The target was a coiled coil domain-containing protein from Methylomonas lenta, or possibly one domain of it.

Target sequence: MCASVPTPFKIAAMLDLSEYTDAHQSLKPNNSKEHIMKTKNEYIEILATELKELSAEIDVLTEKADKASDLVKQSCVENIEGLRSKQAAAIEKMQELEESRGEAWEELKHTADSIWDELRTGLSAVAAKFK

The site lay on two helical stretches, one including Glu45, Leu51 and Lys52, the other running from Arg84 to Glu99. The binder was a nanobody, numbered sequentially along its chain.

Starting sequence: QVQLVESGGGSVQAGGSLRLSCAASGYTDSLDSMGWFRQAPGKEREGVAALINFATYTYYADSVKGRFTVSLDNAKNTVYLQMNSLKPEDTALYYCAAGRRIRRRWLRDESFDYWGQGTQVTVSA

Modelled complex:
């Protein structure tokens, strides 16, 4: 997610890499990352990147709804409010993931994946109203 | 290299209002969160309010809920703190802060990567 530029500020931000998964888990020879398993920090970054993209799409749909006929606008209001609510839930889930310790974050993945799926599905449903 | 410049501090009587501004410049495209902290003399710096730049999600310390409102003007890269019903306890040096990632705990110093120099707010009885 972060565009890394080798400046003092960028280097300081990169020093927070210590917040990703336990180094012992990342360095264990058994079941190394050769199984294409994501670390907690990699998973969180993927979710954050997509959340920014989905958030931009919600903004676009909000503007389209504001310019649409009263009938279309009214049919979208509840759905757009639902997307904003799911957006807030996603942000809170990312905090919960960030604060998780050890292997607990893997149990949180199911809920996180569901929230992002709901965002994607909800966005598609709202976008369809403008066809 | 993000720079944060606060303004809008000053002196006001209890019950009054002030609006703080924080202009961000530099590589601001990668900023995901912005917030306000304060430090009274002899006390630790504490989080006041924060928001997520790409969402309408805000956080507030319990001591300021209902009185303070944080907002963002993306076009000007400026975050505001509207402070109403001010109390003498709100007297402090107010800092603007910004972070590159939303993975950090809210209202905690370590959650933010860039800091302003601060603007003084003084509330007299």
């Amino acid at each position: 997610m972060c565009a890394s530029v080798p400046t003092p500020f960028k280097i300081a931000a990169m020093l927070d890499l210590s917040e990703y998964t336990d180094a012992h888990q990342s360095l264990k020879p058994n079941n190394s990352k050769e199984h294409i398993m994501k670390t907690k920090n990699e998973y969180i970054e993927i979710l954050a990147t997509e959340l920014k993209e989905l958030s931009a799409e919600i903004d676009v749909l909000t503007e389209k709804a504001d310019k649409a006929s009263d009938l279309v606008k009214q049919s979208c209001v509840e759905n757009i409010e639902g997307l904003r609510s799911k957006q807030a839930a996603a942000i809170e889930k990312m905090q919960e993931l960030e604060e998780s310790r050890g292997e607990a974050w893997e149990e949180l993945k199911h809920t996180a994946d569901s929230i992002w799926d709901e965002l994607r599905t909800g966005l598609s449903a709202v976008a369809a109203k403008f066809k | 290299q993000v720079q944060l410049v606060e303004s809008g501090g000053g002196s006001v009587q209890a019950g009054g209002s002030l609006r703080l501004s924080c202009a961000a410049s530099g590589y601001t495209d990668s900023l995901d969160s912005m917030g306000w902290f304060r430090q009274a003399p002899g006390k630790e710096r504490e989080g006041v309010a924060a928001l997520i730049n790409f969402a309408t999600y805000t956080y507030y310390a319990d001591s300021v809920k209902g009185r303070f409102t944080v907002s963002l003007d993306n076009a000007k890269n400026t975050v505001y703190l509207q402070m109403n019903s001010l109390k003498p306890e709100d007297t402090a040096l107010y800092y603007c802060a910004a972070g590159r990632r939303i993975r950090r705990r809210w209202l905690r110093d370590e959650s933010f990567d860039y800091w302003g120099q601060g603007t003084q707010v003084t509330v007299s009885a």

All structures and outcomes were computed by structure prediction, and binding was never measured. The starting design, for which no reliable pose was found, served as the first running best.

## Variant 1

Ile102 to Leu and Tyr114 to Trp, both in the binder's CDR3, left performance in silico essentially unchanged. Neither the old nor the new design had a dependable pose to interpret, and the substitutions were dropped.

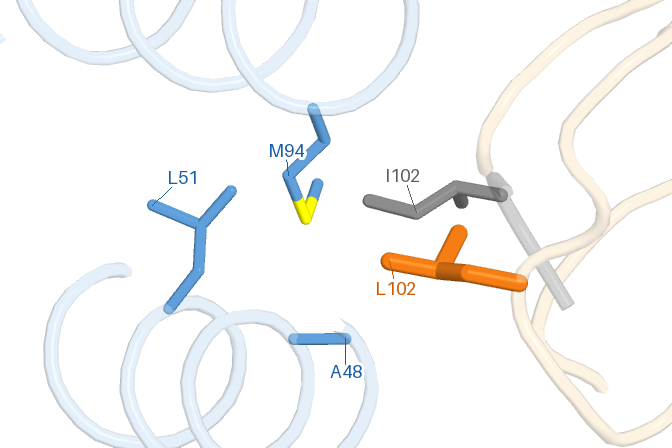
Ile102 to Leu with target Ala48, Leu51 and Met94, showing the old side chain in gray, the new in orange and target residues in blue. Here and below, any dashes link polar atoms that lie close in one sampled model; the discussion ignores those that don't recur across predictions.

## Variant 2

With Thr56 to Leu in CDR2 and Asp113 to Ser in CDR3, the variant performed much like the start in silico. Its placement remained uncertain, and the running best stood.

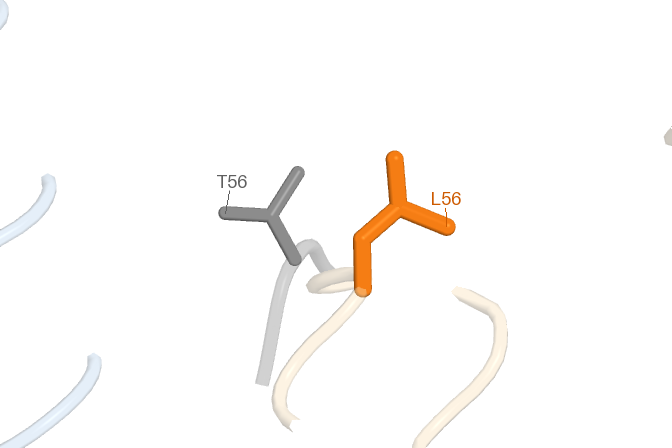
Thr56 to Leu, with the old binder overlaid on the new pose.

## Variant 3

Thr56 to Pro and Tyr57 to Ile, both in CDR2, outperformed the start in silico and were carried forward. A credible pose emerged, with Pro56 against target Arg84 and Ile57 against Ala88 and Ile91. Proline may have stiffened the loop while isoleucine suited the nonpolar patch, but their contributions were not separated.

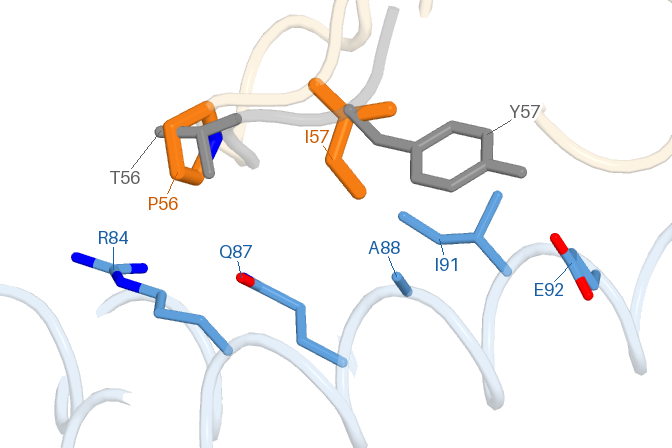
Tyr57 to Ile and Thr56 to Pro with target Arg84, Gln87, Ala88 and Ile91.

## Variant 4

Combining Ile52 to Trp with Ala55 to Thr in CDR2 produced a variant that greatly underperformed the running best in silico. Ile52 had rested on target Ile91 and Ala55 on Gln87. The pose became unreliable, perhaps because one or both larger side chains crowded the helix.

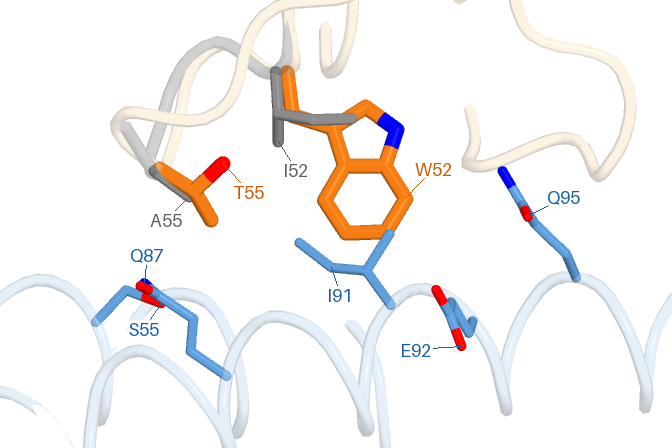
Ile52 to Trp and Ala55 to Thr, overlaid on the earlier pose, with target Gln87 and Ile91.

## Variant 5

Tyr59 to Lys in CDR2, together with Arg104 to Val in CDR3, underperformed in silico. Tyr59 had grazed target Ile91 and Gln95, and Arg104 had made a backbone hydrogen bond to Gln95. The variant could not be placed confidently, and neither substitution could be singled out.

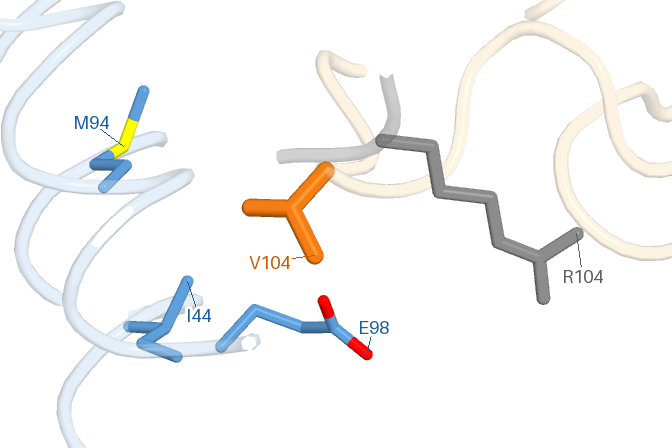
Arg104 to Val with target Ile44, Met94 and Glu98.

## Variant 6

The pairing of Phe54 to Leu in CDR2 and Arg103 to His in CDR3 underperformed by a wide margin in silico. Phe54 had lain against target Leu51 and Lys52, whereas Arg103 only brushed Gln95 and Glu98. No reliable pose remained, possibly because leucine offered less packing surface than the ring.

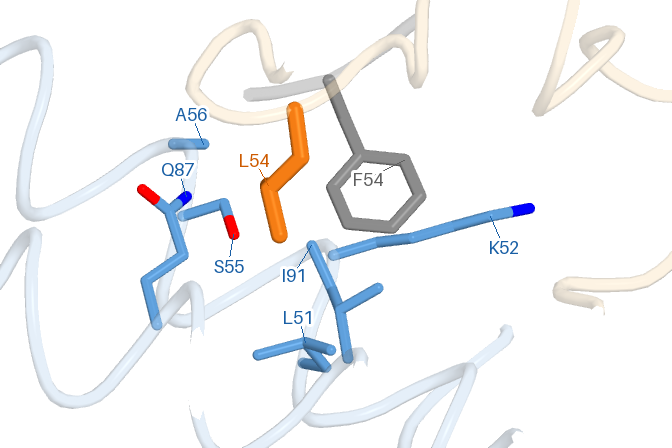
Phe54 to Leu, overlaid on the earlier pose, with target Leu51, Lys52 and Ile91.

## Variant 7

Phe54 to Asp in CDR2 and Arg105 to His in CDR3 likewise underperformed heavily in silico, and the pose was again uncertain. Aspartate put a charge where the ring had met target Leu51 and Lys52. Histidine, shorter and mostly neutral, was a poor substitute for Arg105's salt bridge to Glu99. Either could have been responsible.

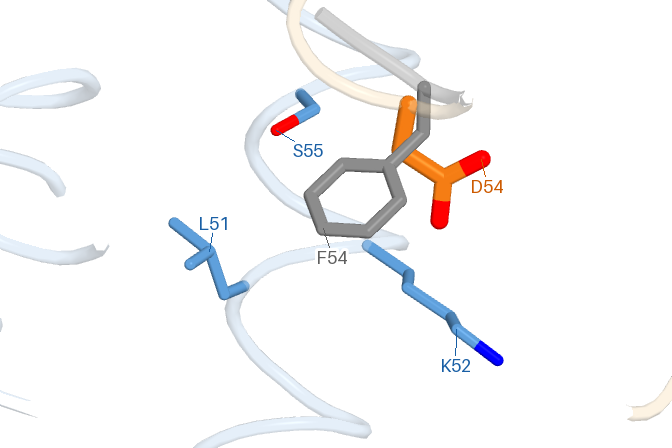
Phe54 to Asp, overlaid on the earlier pose, with target Leu51, Lys52 and Ser55.

## Variant 8

Asn53 to Thr in CDR2 and Asp109 to Glu in CDR3 outperformed the running best in silico, and both were retained. Neither position made steady contact with the target before or after. The pose shifted and binder Ile102 lost its packing on target Met94, so the contacts did not explain the gain.

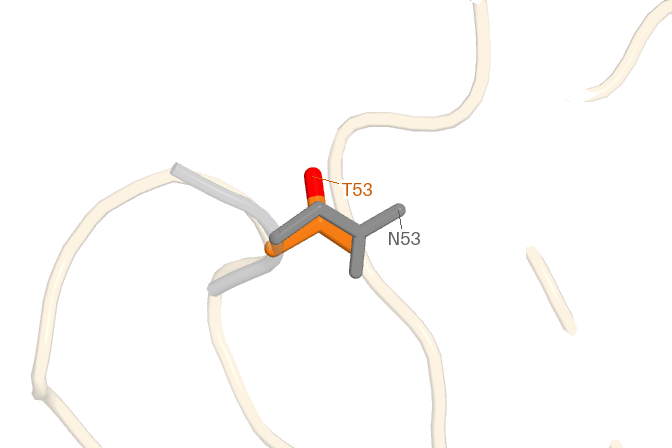
Close-up of Asn53 to Thr.

## Variant 9

Asp32 to Leu, alone in CDR1, greatly outperformed the running best in silico and was carried forward. Aspartate had formed a salt bridge with target Lys52, and leucine packed against that residue instead. In CDR3, Arg101 gained packing on target Glu98, and Arg104 on Gln95. Lysine has a long hydrocarbon stem, and covering it may have been worth more than an ion pair that had to compete with water.

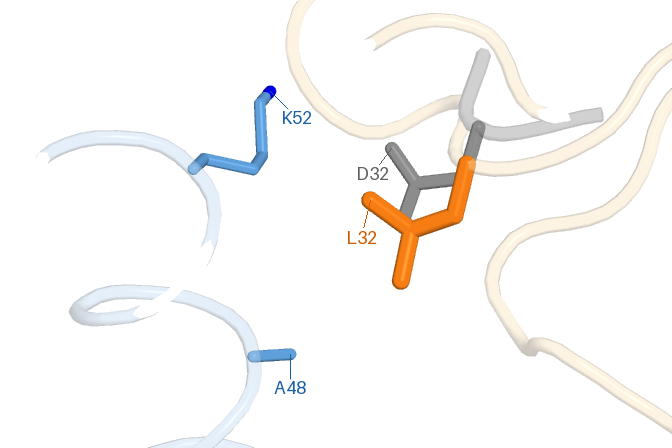
Asp32 to Leu with target Ala48 and Lys52.

## Variant 10

In CDR2, Ile57 to Val with Tyr59 to Phe underperformed markedly in silico. Isoleucine had packed against target Ala88 and Ile91, but the shorter valine scarcely reached Ile91. Phenylalanine, lacking the hydroxyl, reduced a hydrogen bond with Gln95 to a glancing contact. Both losses may have mattered.

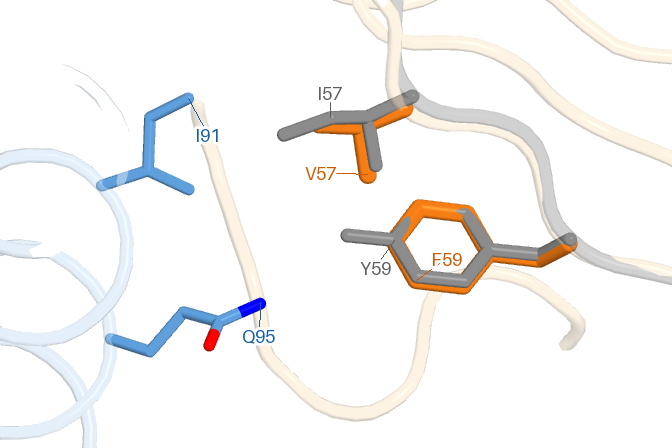
Ile57 to Val and Tyr59 to Phe with target Ile91 and Gln95, the old binder overlaid on the new pose.

## Variant 11

On its own, Arg103 to Val in CDR3 substantially underperformed in silico. The salt bridge with target Glu98 gave way to a backbone hydrogen bond with Gln95, and the pose shifted. Arginine's reach and charge probably helped to hold the loop on this acidic surface.

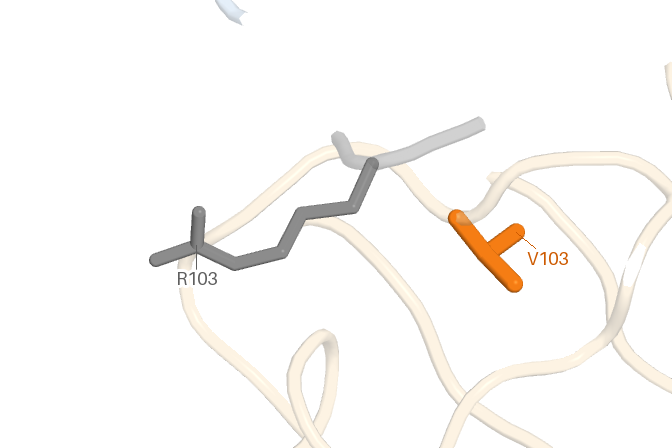
Arg103 to Val, with the old binder overlaid on the new pose.

## Variant 12

Tyr59 to Phe in CDR2 and Arg101 to Gln in CDR3 gave a variant that underperformed severely in silico. The hydrogen bond from position 59 to target Gln95 disappeared. Gln101 still packed on Glu98 but, being neutral, lost arginine's salt bridges to Glu45 and Glu98. New packing of binder Ile102 on target Ile91 evidently did not compensate.

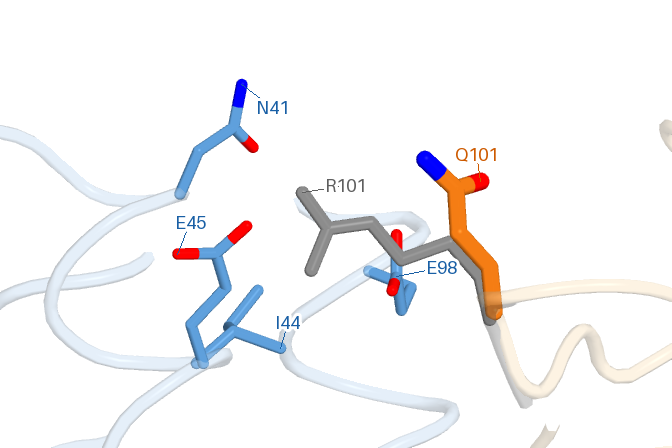
Arg101 to Gln with target Asn41, Ile44, Glu45 and Glu98.

## Variant 13

When Tyr59 to Ala in CDR2 accompanied Ile102 to Trp in CDR3, the design greatly underperformed in silico. The binder adopted a different pose, in which Ala59 had no steady contact to replace the hydrogen bond with target Gln95. Ile102 had packed on Met94 and Gln95, and tryptophan added Ile44, Ile91 and Glu98. Broader contact at one position thus did not ensure a better design.

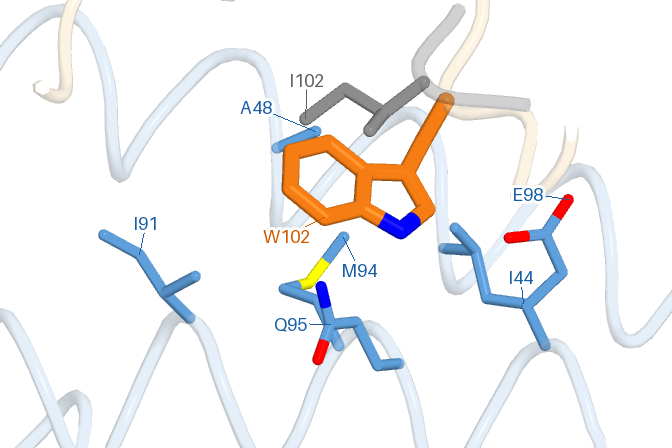
Ile102 to Trp with target Ile44, Ile91, Met94 and Gln95, the old binder overlaid on the new pose.

## Variant 14

Pro56 to Gln in CDR2 plus Arg101 to Asp in CDR3 underperformed sharply in silico. No trustworthy pose was found. Proline had only skimmed target Arg84 and Gln87, though it may have shaped the loop. Aspartate reversed the charge that had paired with Glu45 and Glu98, and plausibly repelled them.

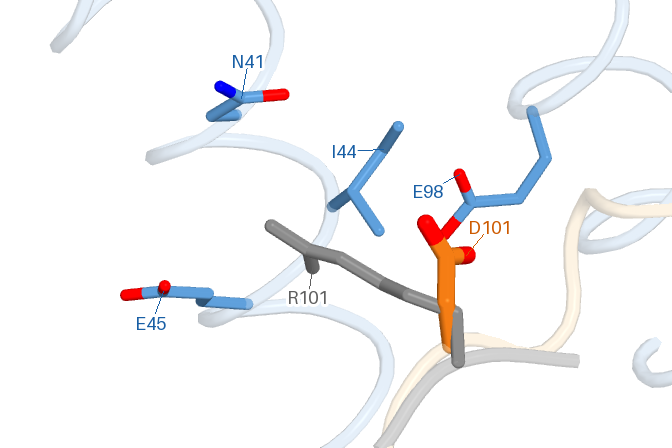
Arg101 to Asp, overlaid on the earlier pose, with target Glu45 and Glu98.

## Variant 15

The lone CDR3 substitution Arg101 to Ile underperformed the running best in silico. Isoleucine kept the packing on target Glu98 but lost the salt bridges to Glu45 and Glu98. As with glutamine and aspartate, the result suggested a preference for positive charge here.

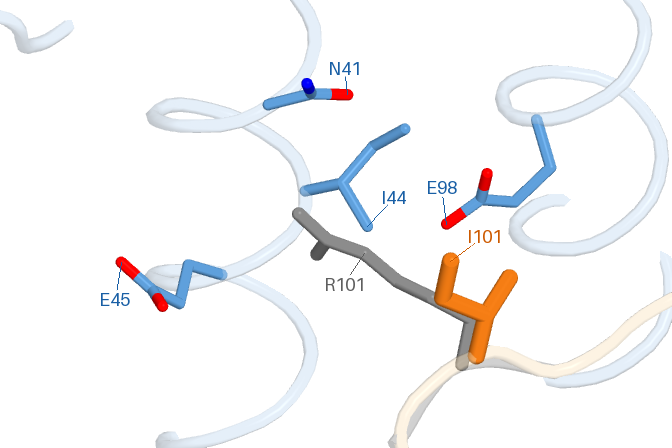
Arg101 to Ile with target Asn41, Ile44, Glu45 and Glu98.

## Variant 16

Phe54 to Leu in CDR2, now tested alone, underperformed by a large margin in silico. Phenylalanine had nestled among target Leu51, Lys52, Ser55 and Ile91, with a backbone hydrogen bond to Gln87. Leucine left the pose unresolved, suggesting that hydrophobicity was insufficient without the ring's size and shape.

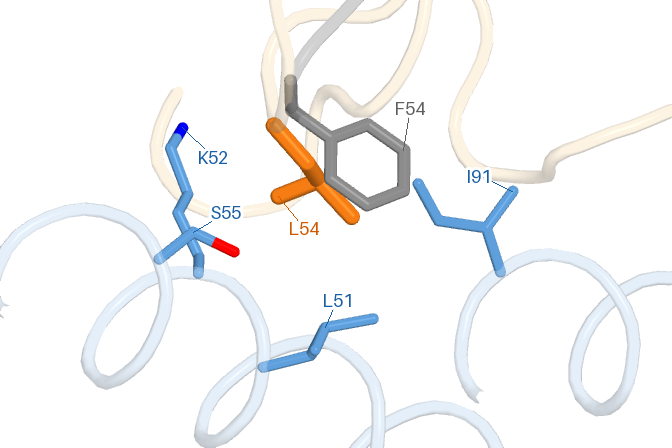
Phe54 to Leu with target Leu51, Lys52, Ser55 and Ile91.

## Variant 17

Asp29 to Lys in CDR1 and Phe54 to Tyr in CDR2 together underperformed strongly in silico. Asp29 had made a backbone hydrogen bond to target Lys52, and the new design had no dependable pose. Lysine may have repelled Lys52, or tyrosine's hydroxyl may have fitted poorly in the space around Phe54.

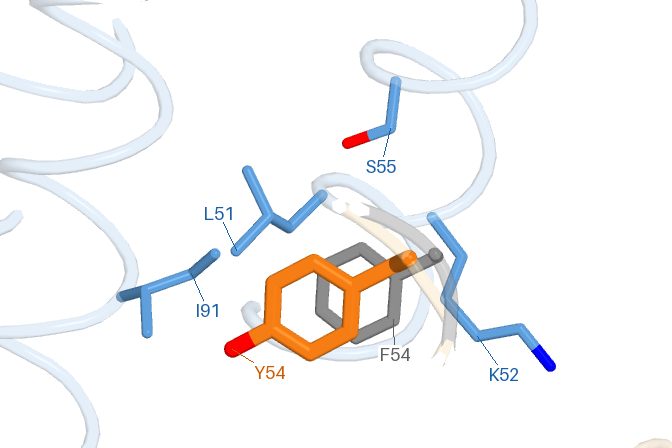
Phe54 to Tyr, overlaid on the earlier pose, with target Leu51, Lys52, Ser55 and Ile91.

## The resulting design

Variant 9 was the best overall, far outperforming the start in silico with a confidently predicted interface. It carried Asp32 to Leu, Asn53 to Thr, Thr56 to Pro, Tyr57 to Ile and Asp109 to Glu.

Final sequence: QVQLVESGGGSVQAGGSLRLSCAASGYTDSLLSMGWFRQAPGKEREGVAALITFAPITYYADSVKGRFTVSLDNAKNTVYLQMNSLKPEDTALYYCAAGRRIRRRWLREESFDYWGQGTQVTVSA

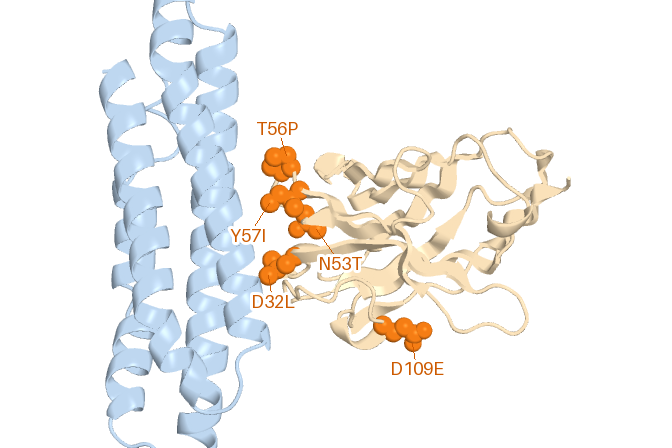
The final complex, with the target in pale blue, the binder in pale orange and side chains differing from the start as orange spheres.

The predictions favored a binder that packed nonpolar side chains around target Leu51, Lys52 and Ile91 and presented positive charge to Glu45, Glu98 and Glu99. Single substitutions gave the firmest support: binder position 54 preferred phenylalanine to leucine, position 32 preferred leucine to aspartate, and positions 101 and 103 preferred arginine to branched hydrophobic residues.

Other features of the binder were changed only in pairs and were less certain. These included Ile52 and Ile57 on target Ile91, the small Ala55 against Gln87, Asp29 beside Lys52, the Tyr59 hydrogen bond to Gln95, Ile102 on Met94 and Arg104's salt bridge to Glu99. On balance, the predictions argued against replacing Phe54, enlarging positions 52 and 55 together, giving up Tyr59, or removing the positive charges that faced the target's glutamates.